The target is the toxin RelE from Bacteroidales.

Target sequence: MGRFKEDTACCPTLGMSLLLSAKSNTVKIRGAEILNDCCERHADVRTALIKWIQFVSRASWKNHSELKRDFPSADYVGGDRYVFNIRGNRYRLICVAVFFAGRLDIRFIGTHAEYDKINAQTI

Starting minibinder: SWKALFEYLNSLDSESREDLIDEIFVLYLEYMPYRKNKKARKEIFRKVMEVFKKYGVNVEEAMKALLQ

A model of the two together, with the target as the first chain:
Amino acid sequence: MGRFKEDTACCPTLGMSLLLSAKSNTVKIRGAEILNDCCERHADVRTALIKWIQFVSRASWKNHSELKRDFPSADYVGGDRYVFNIRGNRYRLICVAVFFAGRLDIRFIGTHAEYDKINAQTI
Amino acid sequence: SWKALFEYLNSLDSESREDLIDEIFVLYLEYMPYRKNKKARKEIFRKVMEVFKKYGVNVEEAMKALLQ
Repeated sequence: MGRFKEDTACCPTLGMSLLLSAKSNTVKIRGAEILNDCCERHADVRTALIKWIQFVSRASWKNHSELKRDFPSADYVGGDRYVFNIRGNRYRLICVAVFFAGRLDIRFIGTHAEYDKINAQTI
Repeated sequence: SWKALFEYLNSLDSESREDLIDEIFVLYLEYMPYRKNKKARKEIFRKVMEVFKKYGVNVEEAMKALLQ
């Protein structure tokens, strides 16, 4: 049995139950190879993208409002598609978010110039 | 509805549940661009039933959820 951090006032058993419940409902990312390819081409994006992946993989979004709570700057562009800013405004990441399936499907990541050349609603 | 189907699939107690859901999710993504095409929709539903059979899912209950 793992020990929770002593700095919490919560009962460790209750905290463990909440963590297990959250993990059972967390977002699963599909299409991660697209992200890996970007990291191989652009070393400056790796740390920011890994942080984004780690955060999203622990998230339990049930709807648009919960996603926007965590990422206020993310833009909904129709067709269940969201555009995230990665490493400030340097990179755009497009995914299809299907909340009732608990999945994100990665469609694109690129610089703002590359993003201007694609159709975010259809890629 | 697809929402009802995914809710049903998430309720299953199977060690292959996540793999099943992943395969159905791919078919859902394939379906959405062609949701108004009757012929394409029938083909997608046929593929969905094949996945149910592959994983030993109760096809009647799963299709009931999808058609709900």

Every structure and binding outcome described here comes from computation rather than experiment.

## Trial 1: F6Q, D22E

With F6Q in helix 1 and D22E in helix 2, the binder was predicted to bind much more weakly than the parent sequence, here the starting design. Its Phe6 had rested against the target's Phe100 and Ala101, while its Asp22 formed salt bridges with the target's Lys28 and Arg103. Glutamine is a polar substitute for a ring in a greasy contact, and glutamate keeps the charge but pushes it farther out. Either could have hurt, though the variant could not be placed reliably.

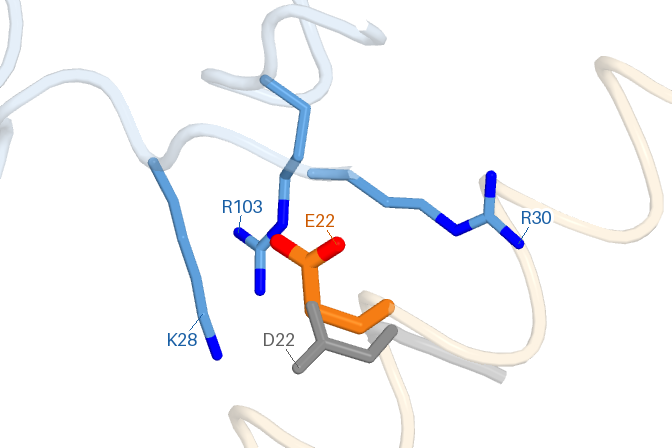
D22E near target Lys28, Arg30 and Arg103, with the variant laid onto the parent's pose, the old side chain gray, the new one orange and target residues blue. In every panel, a dashed line is a polar contact in that particular model; the text goes by what most predictions agree on, which may be fewer bonds.

## Trial 2: F6L, N10G, I21A

Combining F6L and N10G in helix 1 with I21A in helix 2 sharply diminished predicted binding. No dependable pose emerged. Leucine lacks the flat face Phe6 offered to the target's Phe100, and alanine would hardly reach the target's Arg103 as Ile21 had. Asn10 had only grazed Phe100, but glycine there may have loosened the helix.

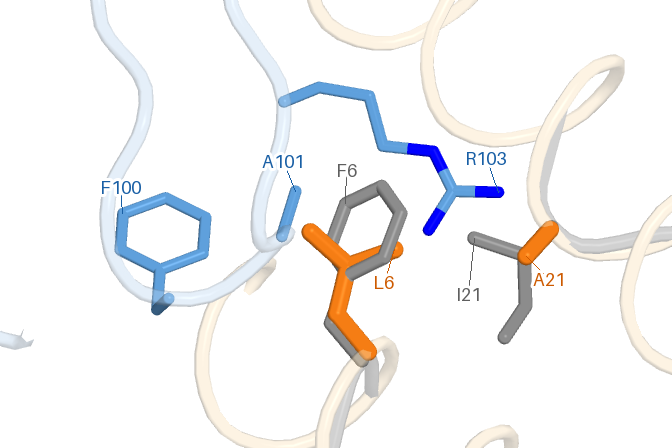
F6L and I21A, overlaid on the parent's pose, with target Phe100, Ala101 and Arg103.

## Trial 3: N10K, E15P

The variant carrying N10K in helix 1 and E15P in the following loop outperformed the parent sequence in silico. Where Asn10 had brushed the target's Phe100, the longer Lys10 hydrogen-bonded to that residue's backbone. This is a plausible source of the gain, although Pro15, which like Glu15 made no lasting target contact, might have helped by stiffening the loop. Both swaps were carried forward into the new parent sequence.

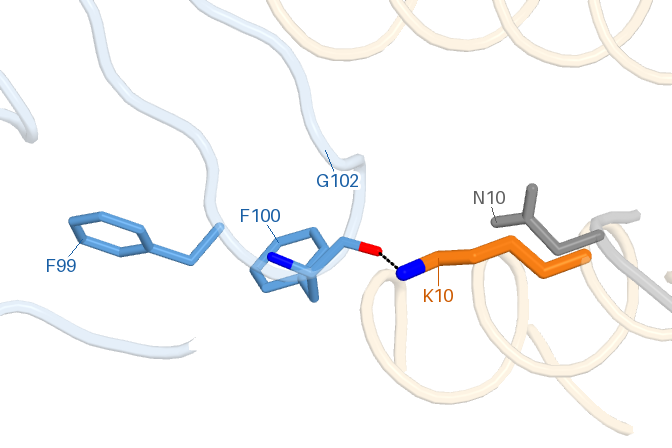
N10K beside target Phe99, Phe100 and Gly102.

## Trial 4: A40K, Q68A

The modelled interaction got weaker with A40K in helix 3 and Q68A at the C-terminus. Neither binder position engaged the target consistently, before or after, so the contacts do not explain the loss. The pair was dropped.

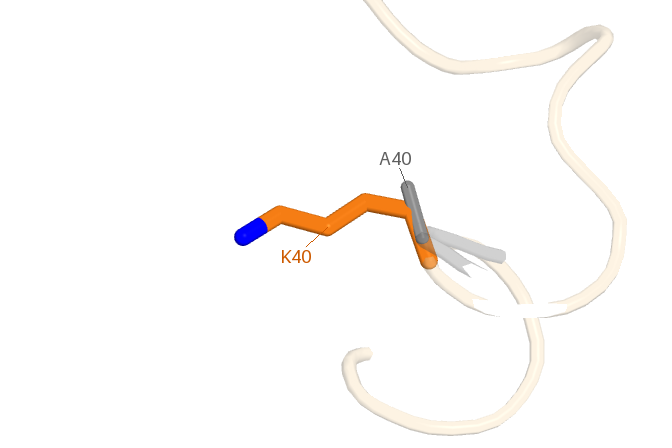
A40K, with no target residue close enough to draw.

## Trial 5: D19R, L67N

D19R in helix 2 and L67N in helix 4 left predicted binding essentially unchanged. One swap reversed a charge and the other made a hydrophobic side chain polar, but neither position held a steady contact with the target in either version, which probably explains the tolerance. The parent sequence was kept.

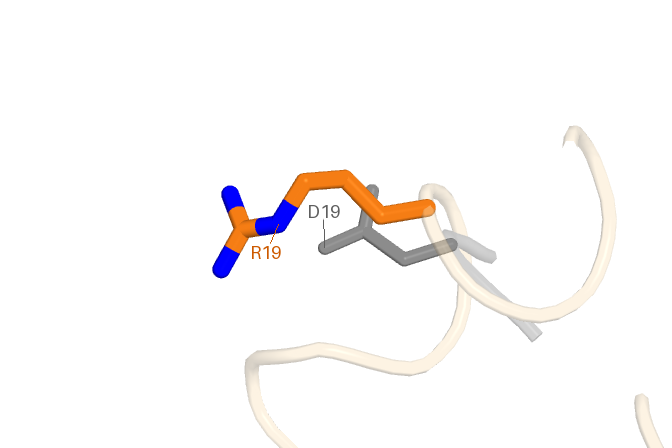
D19R, with no target residue within drawing range.

## Trial 6: K3Y, F6M

Two helix 1 swaps, K3Y and F6M, gave a binder that underperformed badly in silico. Tyr3 lay against the target's Phe100, as Lys3 had. Met6 also reached Phe100 but lost the contact Phe6 had made with the target's Ala101, and some added packing between binder Asp22 and target Lys28 did not compensate. A flexible methionine may fill this spot less well than a rigid ring, though the tyrosine could share the blame.

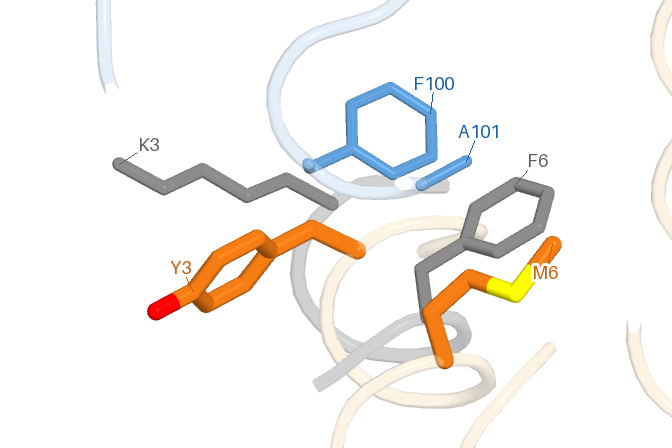
F6M and K3Y with target Phe100 and Ala101.

## Trial 7: K3Q, F6L

Pairing K3Q with F6L in helix 1 was predicted to weaken binding greatly. The parent's Lys3 and Phe6 both leaned on the target's Phe100, whereas the variant had no trustworthy placement. Leucine at position 6 had now appeared in two large losses with different partners, suggesting that hydrophobicity alone was insufficient there.

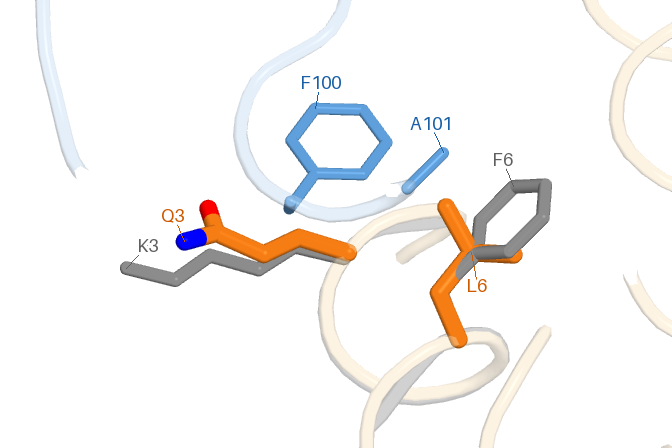
F6L and K3Q, superposed on the parent's pose, near target Phe100 and Ala101.

## Trial 8: E7I, E18L, F25Y

With E7I in helix 1 and E18L and F25Y in helix 2, the modelled interaction became far weaker. The binder's Glu18 had held the target's Arg103 through a salt bridge and a backbone hydrogen bond, and its Phe25 had nestled among the target's Arg30, Val98, Ala101, Arg103 and Asp105.

The variant adopted a different pose. Leu18 only skimmed the target's Arg30, Ile7 lost Glu7's faint touch on Phe100, and Tyr25 lay against the target's Ala32, Glu33 and Asn36, hydrogen-bonding to Glu33. Leucine cannot form a salt bridge, and a hydroxyl may fit poorly in the site Phe25 had filled, so either swap might have dislodged the binder.

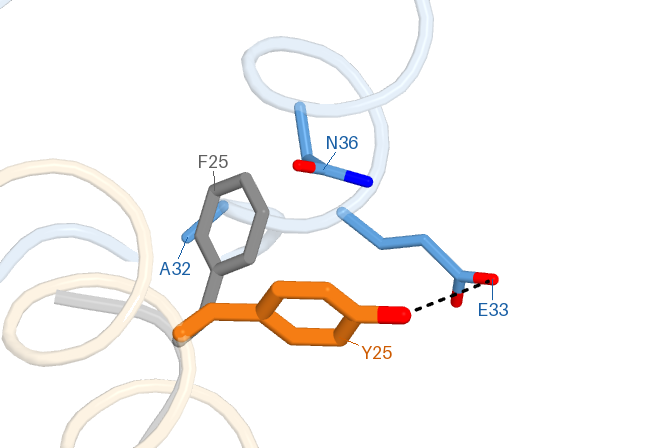
F25Y with target Ala32, Glu33 and Asn36, the parent laid onto the variant's pose.

## Trial 9: K10R, E18Y

K10R in helix 1, together with E18Y in helix 2, was predicted to diminish binding severely. The model gave no credible arrangement of the complex. Arginine could in principle donate the hydrogen bond Lys10 made to the target's Phe100 backbone, but tyrosine cannot supply Glu18's negative charge to the target's Arg103. That makes E18Y the likelier cause.

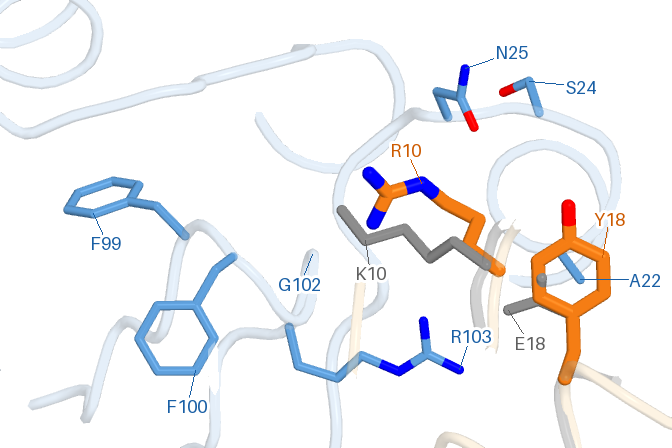
K10R and E18Y, overlaid on the parent's pose, with target residues including Ser24, Phe100 and Arg103.

## Trial 10: I21M, D22Y

The neighboring helix 2 swaps I21M and D22Y produced a variant that heavily underperformed the parent sequence in silico. Its position on the target was uncertain. Ile21 had pressed against the target's Arg103, and Asp22 had paired with both that arginine and Lys28. A bulky, neutral tyrosine would forfeit those salt bridges, and methionine might not reproduce the branched isoleucine's fit.

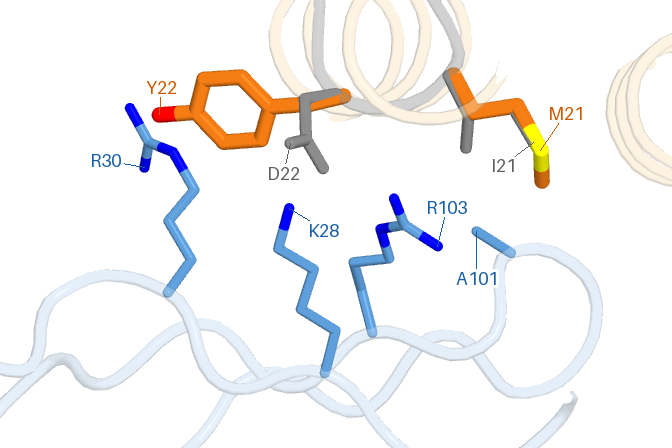
D22Y and I21M, laid onto the parent's pose, near target Lys28, Arg30, Ala101 and Arg103.

## Trial 11: E18K, F25L, L29M

Predicted binding fell steeply when helix 2 carried E18K, F25L and L29M. The binder was modelled in another pose. Lys18 had no hold on the target's Arg103 and barely met Glu33, while Leu25 lay against the target's Ala32, Glu33 and Asn36. Met29 traded Leu29's contacts with target Val96 and Asp105 for Leu35, Asn36 and Ile53. Charge repulsion at position 18 and a lost ring at position 25 could both have disfavored the original site.

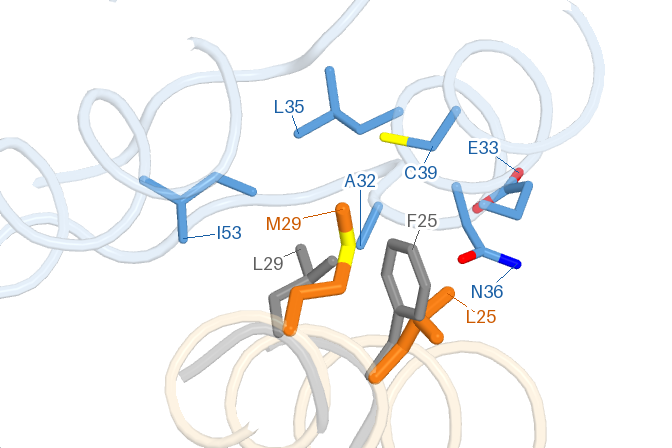
F25L and L29M with target residues including Glu33, Leu35, Asn36 and Ile53, the parent superposed on the variant's pose.

## Trial 12: K3Q, E18R, F25V

A binder with K3Q in helix 1 and E18R and F25V in helix 2 was predicted to bind far more weakly. It could not be positioned with confidence. Arg18 would present a like charge to the target's Arg103, and valine is probably too small to span the surface Phe25 had covered, from target Val98 to Arg30. Any effect of replacing Lys3 beside the target's Phe100 could not be separated from these.

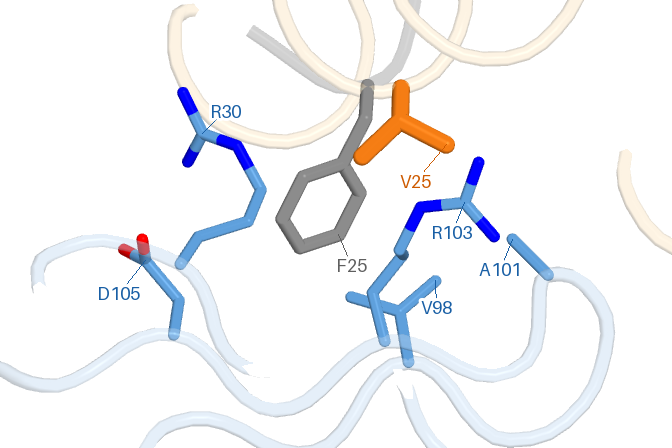
F25V with target Arg30, Val98, Ala101, Arg103 and Asp105.

## Trial 13: K3R, E18K

The modelled interaction weakened drastically with K3R in helix 1 and E18K in helix 2. Again, no reliable pose was found. Arginine preserves the length and charge of Lys3 fairly well, so it might still suit the target's Phe100. Reversing the charge of Glu18, the partner of target Arg103, seems the more damaging change.

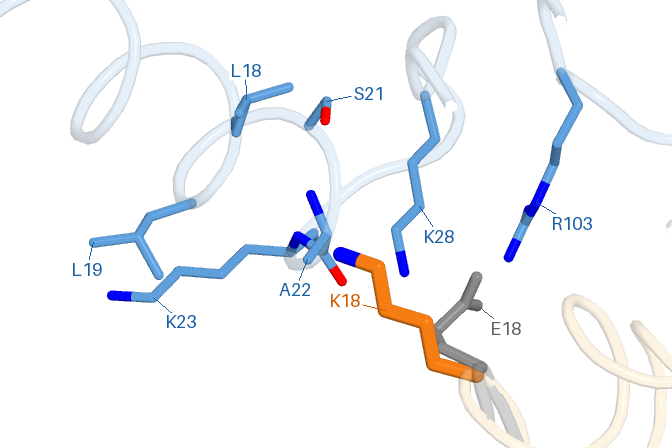
E18K, overlaid on the parent's pose, with target residues including Lys23, Lys28 and Arg103.

## Trial 14: F6Y, K10M, L29V

F6Y and K10M in helix 1, with L29V in helix 2, performed about as well as the parent sequence in silico. Tyr6 retained the contacts with target Phe100 and Ala101, consistent with a preference for an aromatic ring. Met10 gave up the hydrogen bond to Phe100, while Val29 kept target Val96 and Asp105 and also reached Arg107.

The pose shifted. Binder Asp22 gained a salt bridge with target Arg30, binder Phe25 left Arg30 and picked up Phe100, and binder Met32 met target Gly79. Meanwhile, the binder's Trp2 and Ile21 lost Phe100 and Arg103, respectively. Gains and losses may have cancelled, and the swaps were not retained.

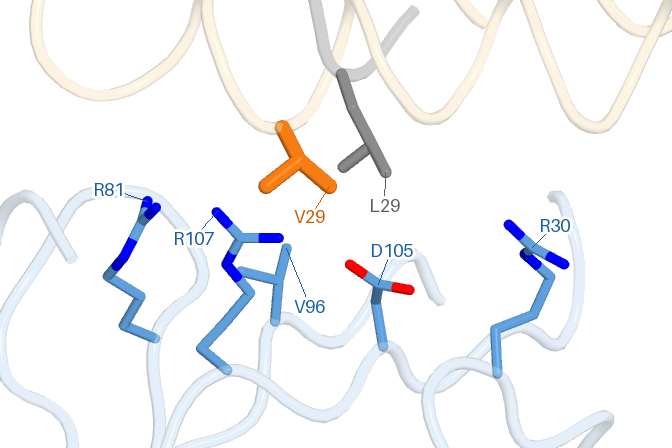
L29V with target Arg30, Arg81, Val96, Asp105 and Arg107.

## Trial 15: F6Y, E18Q, L29I

Putting F6Y in helix 1 alongside E18Q and L29I in helix 2 greatly diminished predicted binding. The binder settled differently, with Tyr6 hydrogen-bonded to target Glu33 and Gln18 against target Arg30. Ile29 contacted the target's Leu35 and Asn36 and made a backbone hydrogen bond with Arg46. Since trial 14 had tolerated tyrosine at position 6 and a branched residue at 29, suspicion falls on E18Q. Glutamine has nearly the shape of glutamate, so the charge that paired with target Arg103 appears to be what mattered.

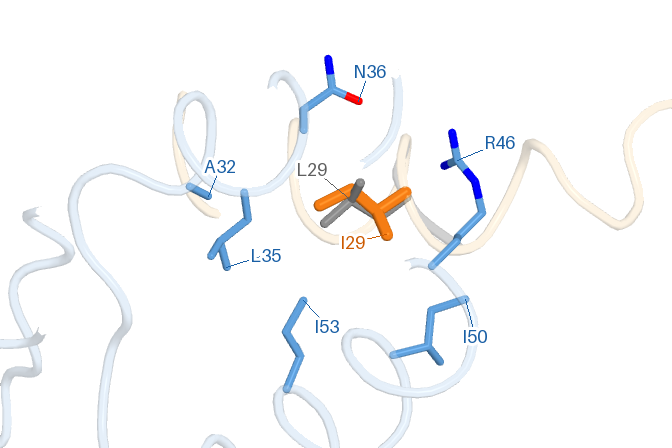
L29I with target residues including Leu35, Asn36 and Arg46, the parent laid onto the variant's pose.

## Trial 16: W2M, K3P, S16D

W2M and K3P at the start of helix 1, plus S16D in the loop after it, were predicted to make binding much weaker. Met2 and Pro3 still touched the target's Phe100, and position 16 remained without a stable contact, so the contacts alone do not account for the drop. Methionine offers less surface than tryptophan, and proline may have disturbed the first helical turn.

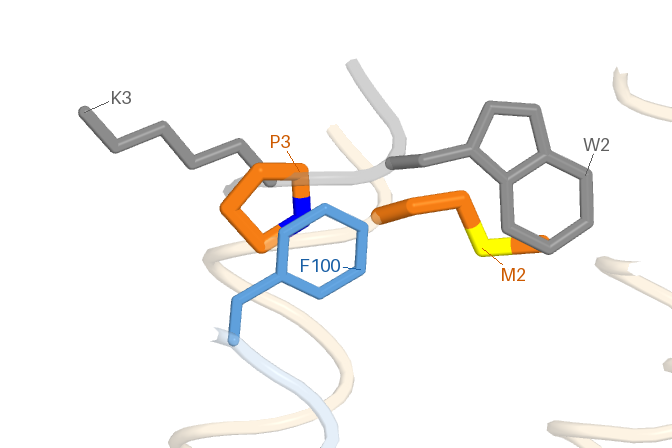
K3P and W2M beside target Phe100.

## Trial 17: K3R, Y34N, A40K

With K3R in helix 1, Y34N in the loop after helix 2 and A40K in helix 3, the binder was predicted to bind more tightly than the parent sequence. Arg3 lay against the target's Phe100 as Lys3 had, and its flat guanidinium group may suit an aromatic neighbor better. Positions 34 and 40 had no persistent target contact before or after, and no swap can be credited individually. All three were kept, although K3R and A40K had each accompanied a loss earlier, with other partners.

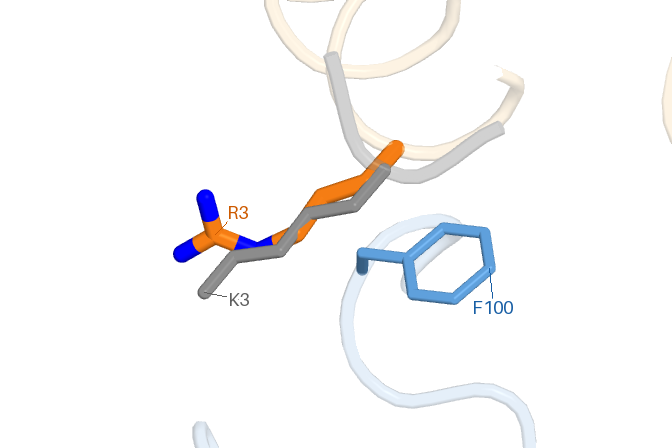
K3R next to target Phe100.

## The resulting design

The best design overall came from trial 17. It carried K3R, N10K, E15P, Y34N and A40K, had a confidently modelled interface, and far outperformed the starting design in silico.

Final sequence: SWRALFEYLKSLDSPSREDLIDEIFVLYLEYMPNRKNKKKRKEIFRKVMEVFKKYGVNVEEAMKALLQ

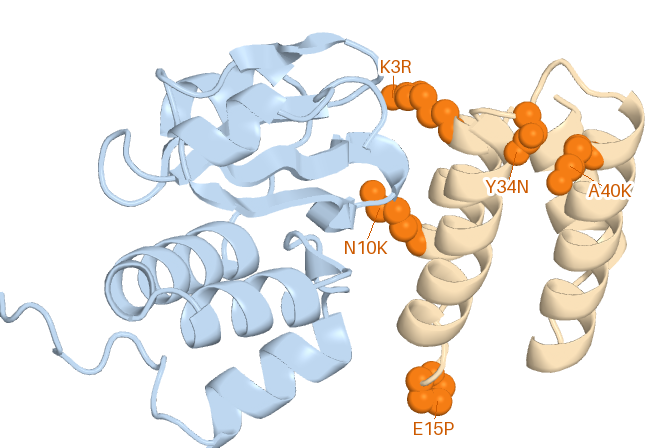
The whole final complex, with the target pale blue, the binder pale orange and side chains that differ from the start as orange spheres.

## What the predictions favor

The predictions favor a binder that covers the target's hydrophobic patch at Val98, Phe100 and Ala101 and offers acidic side chains to the nearby Lys28 and Arg103. These preferences are inferred, since every trial combined swaps.

On helix 1, Trp2, a long basic residue at position 3 and an aromatic ring at position 6 gather around target Phe100. Tyrosine was tolerated at 6 in one setting, whereas every variant with glutamine, leucine or methionine there did much worse. Lysine at position 10 adds a hydrogen bond to the Phe100 backbone, though it appears dispensable.

On helix 2, the clearest preference is for Glu18 opposite target Arg103: every replacement tried, whether neutral or positive, accompanied a large predicted loss. Asp22 supplies a short acidic side chain to target Lys28 and Arg103, Ile21 supports that arginine, and Phe25 fills the center. Around them, binder Arg17 meets target Lys23, Val26 meets Arg30, Tyr28 meets Val98 and Phe100, and Leu29 meets Asp105, with valine apparently acceptable at 29.

The models argue against removing the charge at position 18, lengthening or neutralizing Asp22, shrinking or hydroxylating Phe25, and losing the rings at positions 2 and 6. Positions away from the interface look like the safer places to vary, though even these sometimes changed predicted binding.